A phenylalanine in a loop near the target's N terminus sits against both CDR2 and CDR3 of the starting nanobody. The target is a bacterial gamma-butyrobetaine hydroxylase-like N-terminal domain-containing protein.

Target: MTENNFALFPNSLKKQGDDSLFIDWNDGHQGILGWKHLRGNCPCATCRDERDKPANPFHILKPSELVQPAPTSLVPVGHYAYRIVWNDGHDSGIYTLESLRALCQCQECIAKKTTT

Starting nanobody: QVQLVESGGGSVQAGGSLRLSCAASGNTSSIAEVGWFRQAPGKEREGVAALRTYYGYTYYADSVKGRFTVSLDNAKNTVYLQMNSLKPEDTALYYCAAMVMSRRGDFDYEYEYAYWGQGTQVTVSA

In silico complex, binder last:
């Protein structure tokens, strides 16, 4: 973000089908973010710590790990972020607008990350 | 509902200063951002400066950086635009506008500048 940025802002967010969040950004990007991708990249301290642990080949799945991640609500936080409440009861992740943009899975964003 | 009232416009000579005020009333907690816009005769309206209300981050058009400063007085629900080193090309009708978030469903949100003031004229003579 080194160019002239009148601040990056979503025009809208909405659920797209059962499996993704759609964001229409004010710069014209149309982002699609899978709920599984968002859950796996939850920014809260607990989730970051779990991602940093060594793999455990003897890990026993909890009941909540047997269901596909799905949101139960999307809650605005201070006009700068969204908190996602998950079907596994997890609700401590606050996704800033910048982090949602960084997690964008649209074809254009993926292509730019590989060519730039 | 949000109501916005601009004040502080007027005529000044080039190099002078003016401070515009944007007083907000109504459901002001719903405001995500306050923006200042201007429109000169025969031109499209352009963004000048903006203030995001939660962290107080400010943003400026290149043409006004270093000369204009936007600020917020929370106690008065008023956003200010301090305009220094004014130039004749700053002559325009200046508007403040409030960006609000609208909830369209459990997972559906929209952001837009939904509320606008009537505008205040700024005239800068050579």
């Amino acid at each position: 973000m080194t160019e002239n940025n009148f601040a990056l802002f979503p025009n809208s967010l909405k659920k797209q089908g059962d499996d993704s969040l759609f964001i229409d950004w004010n710069d014209g990007h149309q982002g699609i973010l899978g709920w599984k991708h968002l859950r796996g990249n939850c920014p809260c301290a607990t989730c970051r710590d779990e991602r940093d642990k060594p793999a455990n080949p003897f890990h026993i799945l909890k009941p909540s790990e047997l269901v596909q991640p799905a949101p139960t609500s999307l809650v605005p936080v201070g006009h700068y972020a969204y908190r996602i409440v998950w079907n596994d009861g997890h609700d401590s992740g606050i996704y800033t607008l910048e982090s949602l943009r960084a997690l964008c899975q649209c074809q254009e964003c993926i292509a730019k990350k590989t060519t730039t | 509902q949000v109501q916005l009232v601009e004040s502080g416009g007027g005529s000044v000579q080039a190099g002078g200063s003016l401070r515009l005020s944007c007083a907000a009333s109504g459901n002001t907690s719903s405001i995500a951002e306050v923006g200042w816009f201007r429109q000169a005769p025969g031109k499209e309206r352009e963004g000048v400066a903006a203030l995001r209300t939660y962290y107080g981050y400010t943003y400026y058009a290149d043409s006004v950086k270093g000369r204009f400063t936007v600020s917020l007085d929370n106690a008065k629900n008023t956003v200010y635009l301090q305009m220094n080193s004014l130039k004749p090309e700053d002559t325009a009708l200046y508007y403040c506008a409030a960006m609000v978030m609208s909830r369209r469903g459990d997972f559906d949100y929209e952001y837009e500048y939904a509320y606008w003031g009537q505008g205040t004229q700024v005239t800068v003579s050579a």

All structures and binding effects here are inferred by computation, not observed. Numbering is sequential along each chain. Every mutation is made in the nanobody, on the best design so far, called the parent sequence.

## Design 1

CDR3's D108 touches target K14 and hydrogen-bonds to the K15 backbone. What does D to G at position 108 do?

Result: Predicted affinity falls, and no reliable pose emerges. Glycine probably leaves the loop looser and less anchored.

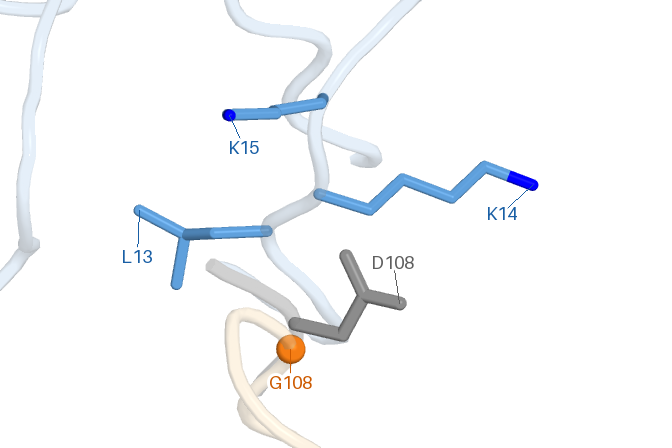
D to G at position 108 near target L13, K14 and K15, with the old side chain gray, the new orange and the target blue. The close-ups each come from a single predicted structure, whose polar contacts are dashed; the discussion ignores those that don't recur across predictions.

## Design 2

CDR3's Y113 has no stable target contact. Does Y to F at position 113 matter?

Result: The prediction is essentially unchanged. Phenylalanine also lacks a stable contact, so the hydroxyl seems dispensable here.

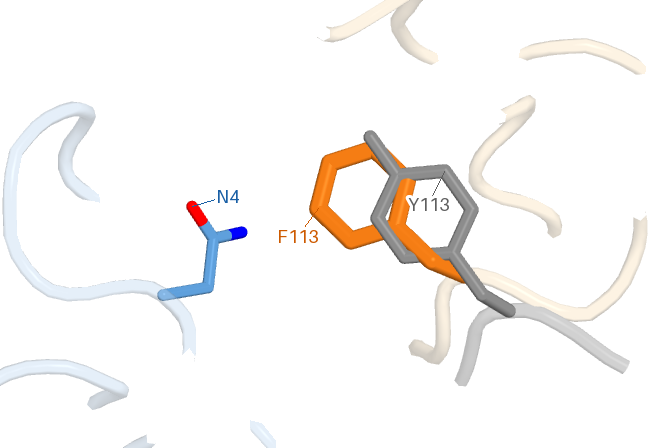
Y to F at position 113, with target N4.

## Design 3

CDR3's Y109 pairs backbones with target L13, hydrogen-bonds to the L74 backbone and rests against L74, P76 and Y82. What follows from Y to E at position 109, with D to F at position 108, beside target K14 and K15?

Result: The pair underperforms in silico, with an uncertain pose. A charge likely suits this hydrophobic patch poorly, though losing D108 could suffice.

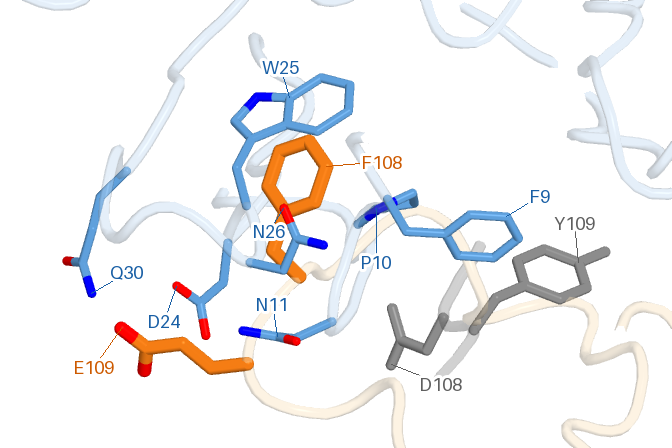
Mutations at 108 and 109, overlaid on the earlier pose, with target F9, P10, N11 and W25.

## Design 4

CDR2's Y59 lies against target F6 and A7. How does Y to D at position 59 fare?

Result: It comes out ahead in the prediction and enters the parent sequence. Aspartate keeps only the F6 contact, which leaves the gain unexplained.

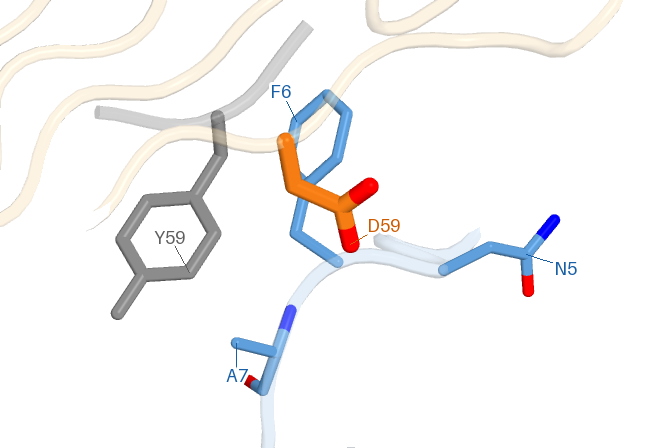
Y to D at position 59, with target N5, F6 and A7.

## Design 5

CDR2's R52 hydrogen-bonds to the backbone of target A7 and L8 and touches F9. What about R to Y at position 52?

Result: It is computed to be unfavorable. The pose shifts, tyrosine meets target F9, H79 and Y80, and nanobody A32 leaves F9. In this background, ring packing apparently cannot replace the hydrogen bonds.

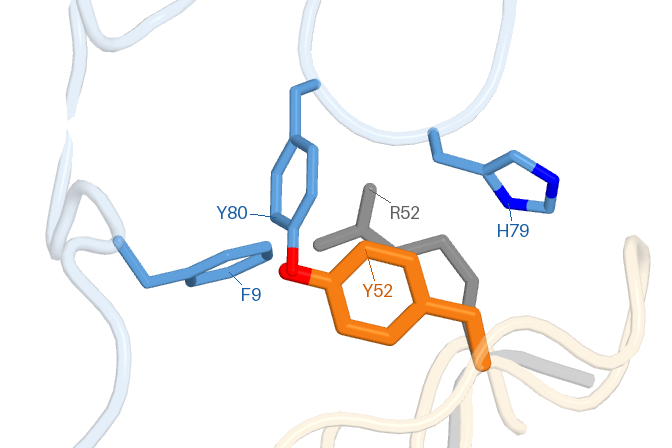
R to Y at position 52, with the old binder overlaid on the new pose, near target F9, H79 and Y80.

## Design 6

In CDR3, E110 grazes target N11 and S12, while Y111 touches F9 and P10, pairs backbones with N11 and hydrogen-bonds to Y82. What if E to Y at position 110 and Y to N at position 111 accompany R to Y at position 52?

Result: Predicted affinity falls sharply, and no pose is dependable. Losing the ring at 111 is a plausible cause, but is not isolated.

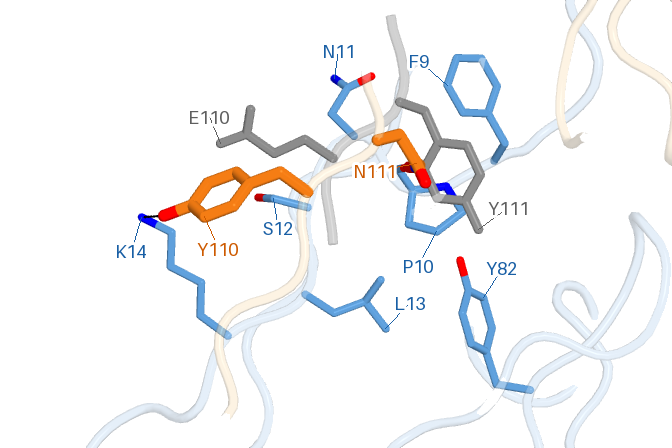
Mutations at 110 and 111, with target F9 through K14 and Y82.

## Design 7

D108 and Y109 hold the target strand around L13 to K15, while Y113 has no regular partner. How do D to L at position 108, Y to L at position 109 and Y to S at position 113 fare?

Result: The design comes out far behind in the prediction, without a trustworthy pose. Losing D108 may again contribute.

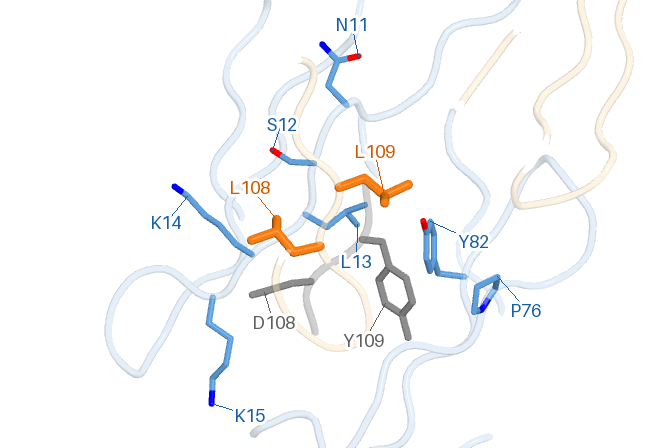
Leucines at 108 and 109, with target L13, K14, K15, P76 and Y82.

## Design 8

R52 and D108 both hydrogen-bond to target backbone. What happens with R to Y at position 52 and D to E at position 108?

Result: The pair is expected to reduce affinity. In a shifted pose, Y52 touches target A7 and F9. E108 keeps K14 but loses the K15 bond, while nanobody F107 gains a backbone bond there. Glutamate may be too long, but Y52 alone already underperforms.

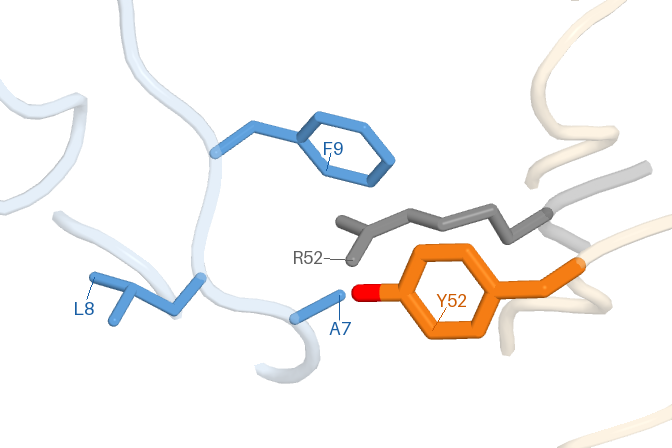
R to Y at position 52, with target A7, L8 and F9.

## Design 9

CDR1's E33 has no consistent contact, and Y109 covers target L74, P76 and Y82. What do E to R at position 33 and Y to I at position 109 do?

Result: Predicted affinity holds about level. The pose shifts, R33 brushes target F9, and I109 adds packing against L13 but loses the L74 hydrogen bond. Nanobody R103 takes up a bond to L74 and E110 pairs with K14, while R52 loses its A7 bond. Gains and losses may cancel.

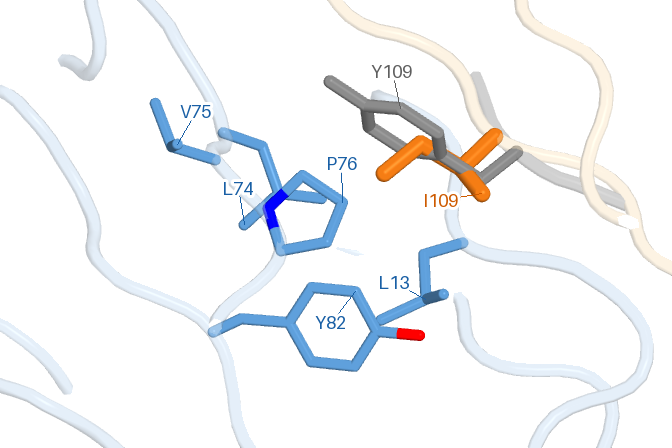
Y to I at position 109, with target L13, L74, V75, P76 and Y82.

## Design 10

The parent sequence still has R52 bonded to target A7 and L8. What if R to Y at position 52 joins E to R at position 33 and Y to I at position 109?

Result: Predicted affinity rises greatly, and all three are carried forward. In a shifted pose, R33 forms a salt bridge with target E3, Y52 touches F9 and H79, and I109 nestles among L13, L74, P76 and Y82. The nanobody framework also reaches target N5 and F6. Tyrosine 52 hurts the prediction alone but helps here, suggesting that the mutations jointly support this pose.

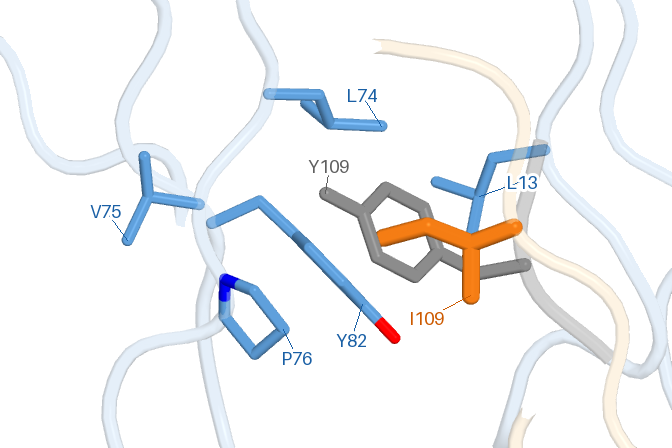
Y to I at position 109, among target L13, L74, P76 and Y82.

## Design 11

I109 now sits against target L13, L74, P76 and Y82. What does the reversal, I to Y at position 109, do?

Result: It underperforms badly in silico. Tyrosine regains the L74 hydrogen bond but stops packing against L13. The pose shifts, and framework contacts with target N5 and F6 are lost. Isoleucine's compact, branched shape seems to fit this arrangement better.

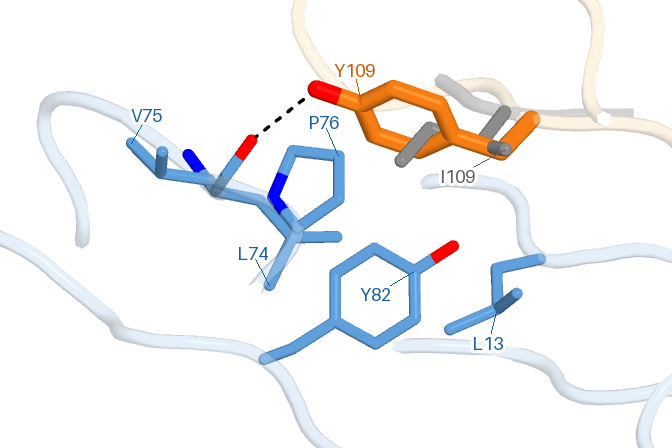
I to Y at position 109, with target L13, L74, P76 and Y82.

## Design 12

CDR3's R103 hydrogen-bonds to the target L74 backbone, and E110 touches S12 and forms a salt bridge with K14. How do R to G at position 103 and E to D at position 110 fare?

Result: They are computed to be strongly unfavorable. D110 keeps the salt bridge, but G103 loses contact and nanobody M99 leaves target F9. The missing arginine is the likelier cause, though it is not tested alone.

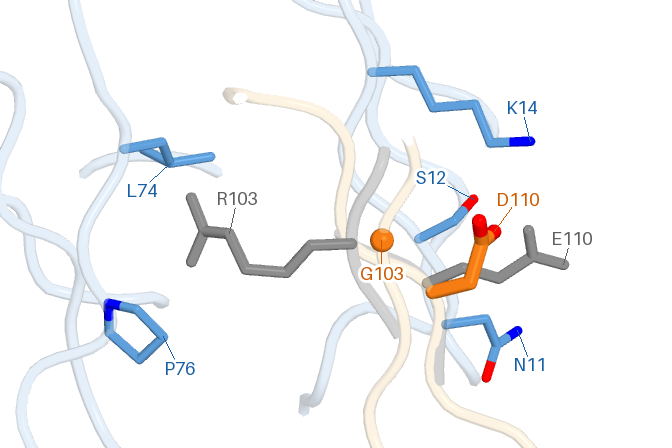
Mutations at 103 and 110, with target S12, K14 and L74.

## Design 13

CDR1's A32 has no stable contact, while E110 pairs with target K14. What follows from A to V at position 32 and E to I at position 110?

Result: The design outperforms in silico and becomes the parent sequence. V32 has no stable contact either, and I110 lies against target K14. Nanobody F107 gains target T72 but loses L21. The salt bridge appears dispensable, and isoleucine may favor a strand-like backbone, but neither mutation can be credited alone.

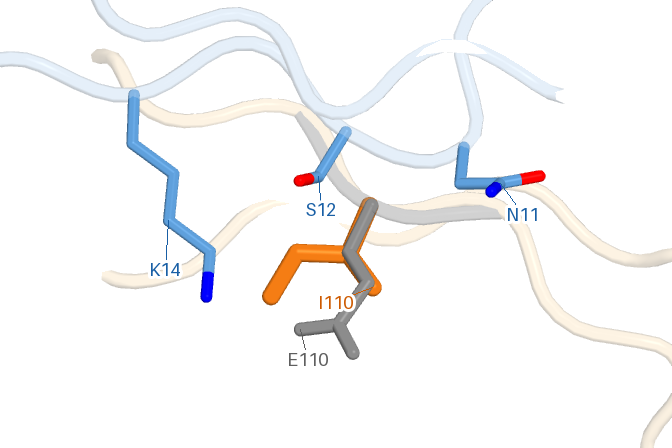
E to I at position 110, with target N11, S12 and K14.

## Design 14

CDR2's Y54 touches target G78, and CDR3's F107 contacts K15, W35 and P71 through L74. What about Y to N at position 54 and F to I at position 107?

Result: The pair is computed to be roughly neutral. N54 loses contact, while I107 keeps the same partners, suggesting that this patch needs no aromatic ring.

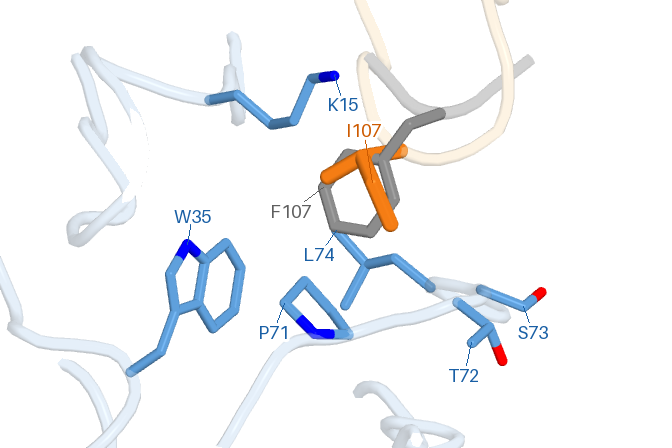
F to I at position 107, with target K15, W35 and P71 through L74.

## Design 15

CDR3's R104 lies near the similarly charged target K14, and F107 rests by W35. What do R to L at position 104 and F to Y at position 107 do?

Result: Predicted affinity barely moves. L104 has no stable contact, and Y107 keeps its partners except target T72. Removing the like charge brings no evident gain in this pairing.

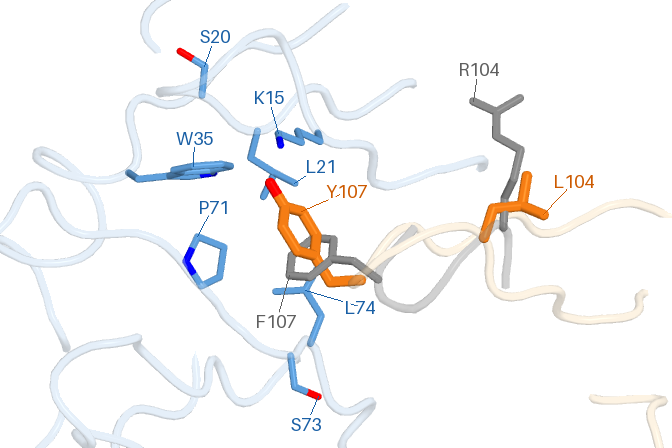
Mutations at 104 and 107, with target K15, W35, P71, S73 and L74.

## Design 16

Y52 touches target F9 and H79, CDR2's Y57 touches H79, and I109 fills the patch by L13. How do Y to H at position 52, Y to W at position 57 and I to V at position 109 fare?

Result: They are expected to reduce affinity greatly. H52 and W57 move to target Y80, and V109 keeps L13 but loses L74, P76 and Y82. Valine may be too short, although the CDR2 mutations could share the blame.

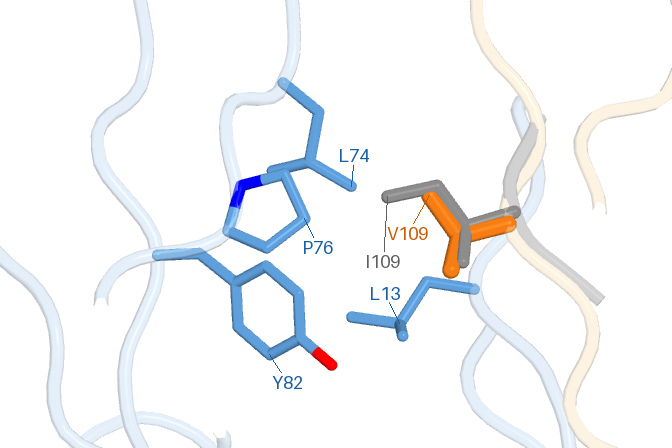
I to V at position 109, with target L13, L74, P76 and Y82.

## Design 17

Y52 meets target F9 and H79, CDR3's M101 skims P76, and Y111 lies against F9, P10, N11 and Y82. What happens with Y to F at position 52, M to I at position 101 and Y to W at position 111?

Result: The design comes out behind in the prediction. F52 and I101 keep their contacts. W111 retains its hydrogen bonds but trades packing against target P10 and Y82 for P76, so the larger ring may fit less well.

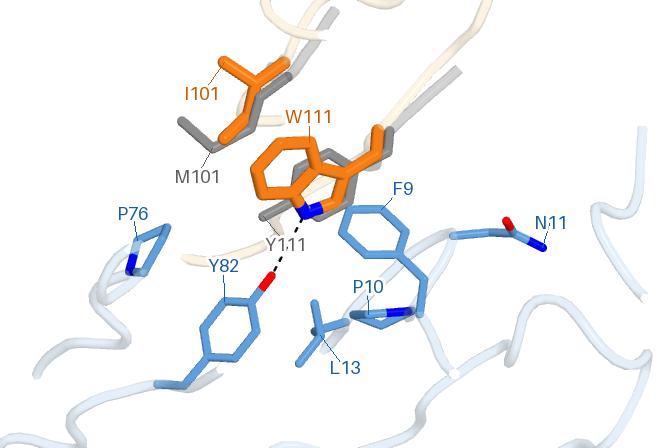
Mutations at 101 and 111, with target F9, P10, N11, P76 and Y82.

## What the target wants

Design 13 is the best overall, far ahead of the start in the prediction and with a confidently modelled interface. It carries V32, R33, Y52, D59, I109 and I110.

Final nanobody: QVQLVESGGGSVQAGGSLRLSCAASGNTSSIVRVGWFRQAPGKEREGVAALYTYYGYTDYADSVKGRFTVSLDNAKNTVYLQMNSLKPEDTALYYCAAMVMSRRGDFDIIYEYAYWGQGTQVTVSA

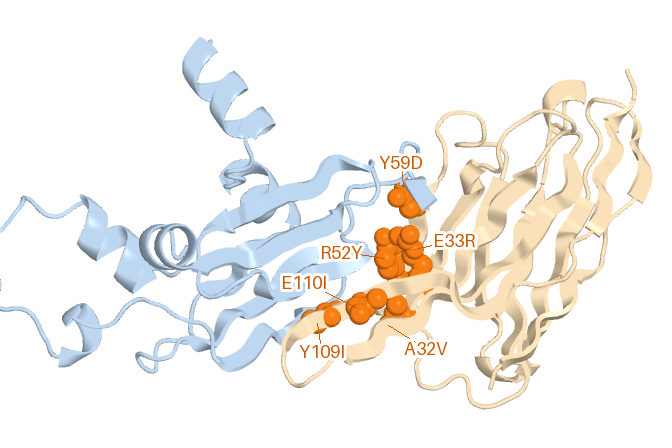
The final complex, with the target pale blue, the nanobody pale orange and mutated side chains as orange spheres.

The predictions favor a CDR3 that runs along target N11 to K15. Nanobody D108 bonds to the K15 backbone, I109 fills the hydrophobic patch of L13, L74, P76 and Y82, and Y111 covers F9 and bonds to Y82. R103 reaches the L74 backbone. Position 107 accepts several bulky, largely hydrophobic side chains, and 110 need not be acidic.

Outside CDR3, the predictions favor aspartate at 59, beside target F6 and A7. They also favor arginine at 33, facing target E3, and tyrosine at 52, against F9 and H79, when both accompany I109.

They argue against replacing D108, introducing Y52 alone or restoring Y109 in the final pose. Designs that remove R103, replace Y111 or shorten I109 also lose predicted affinity, though each carries other mutations.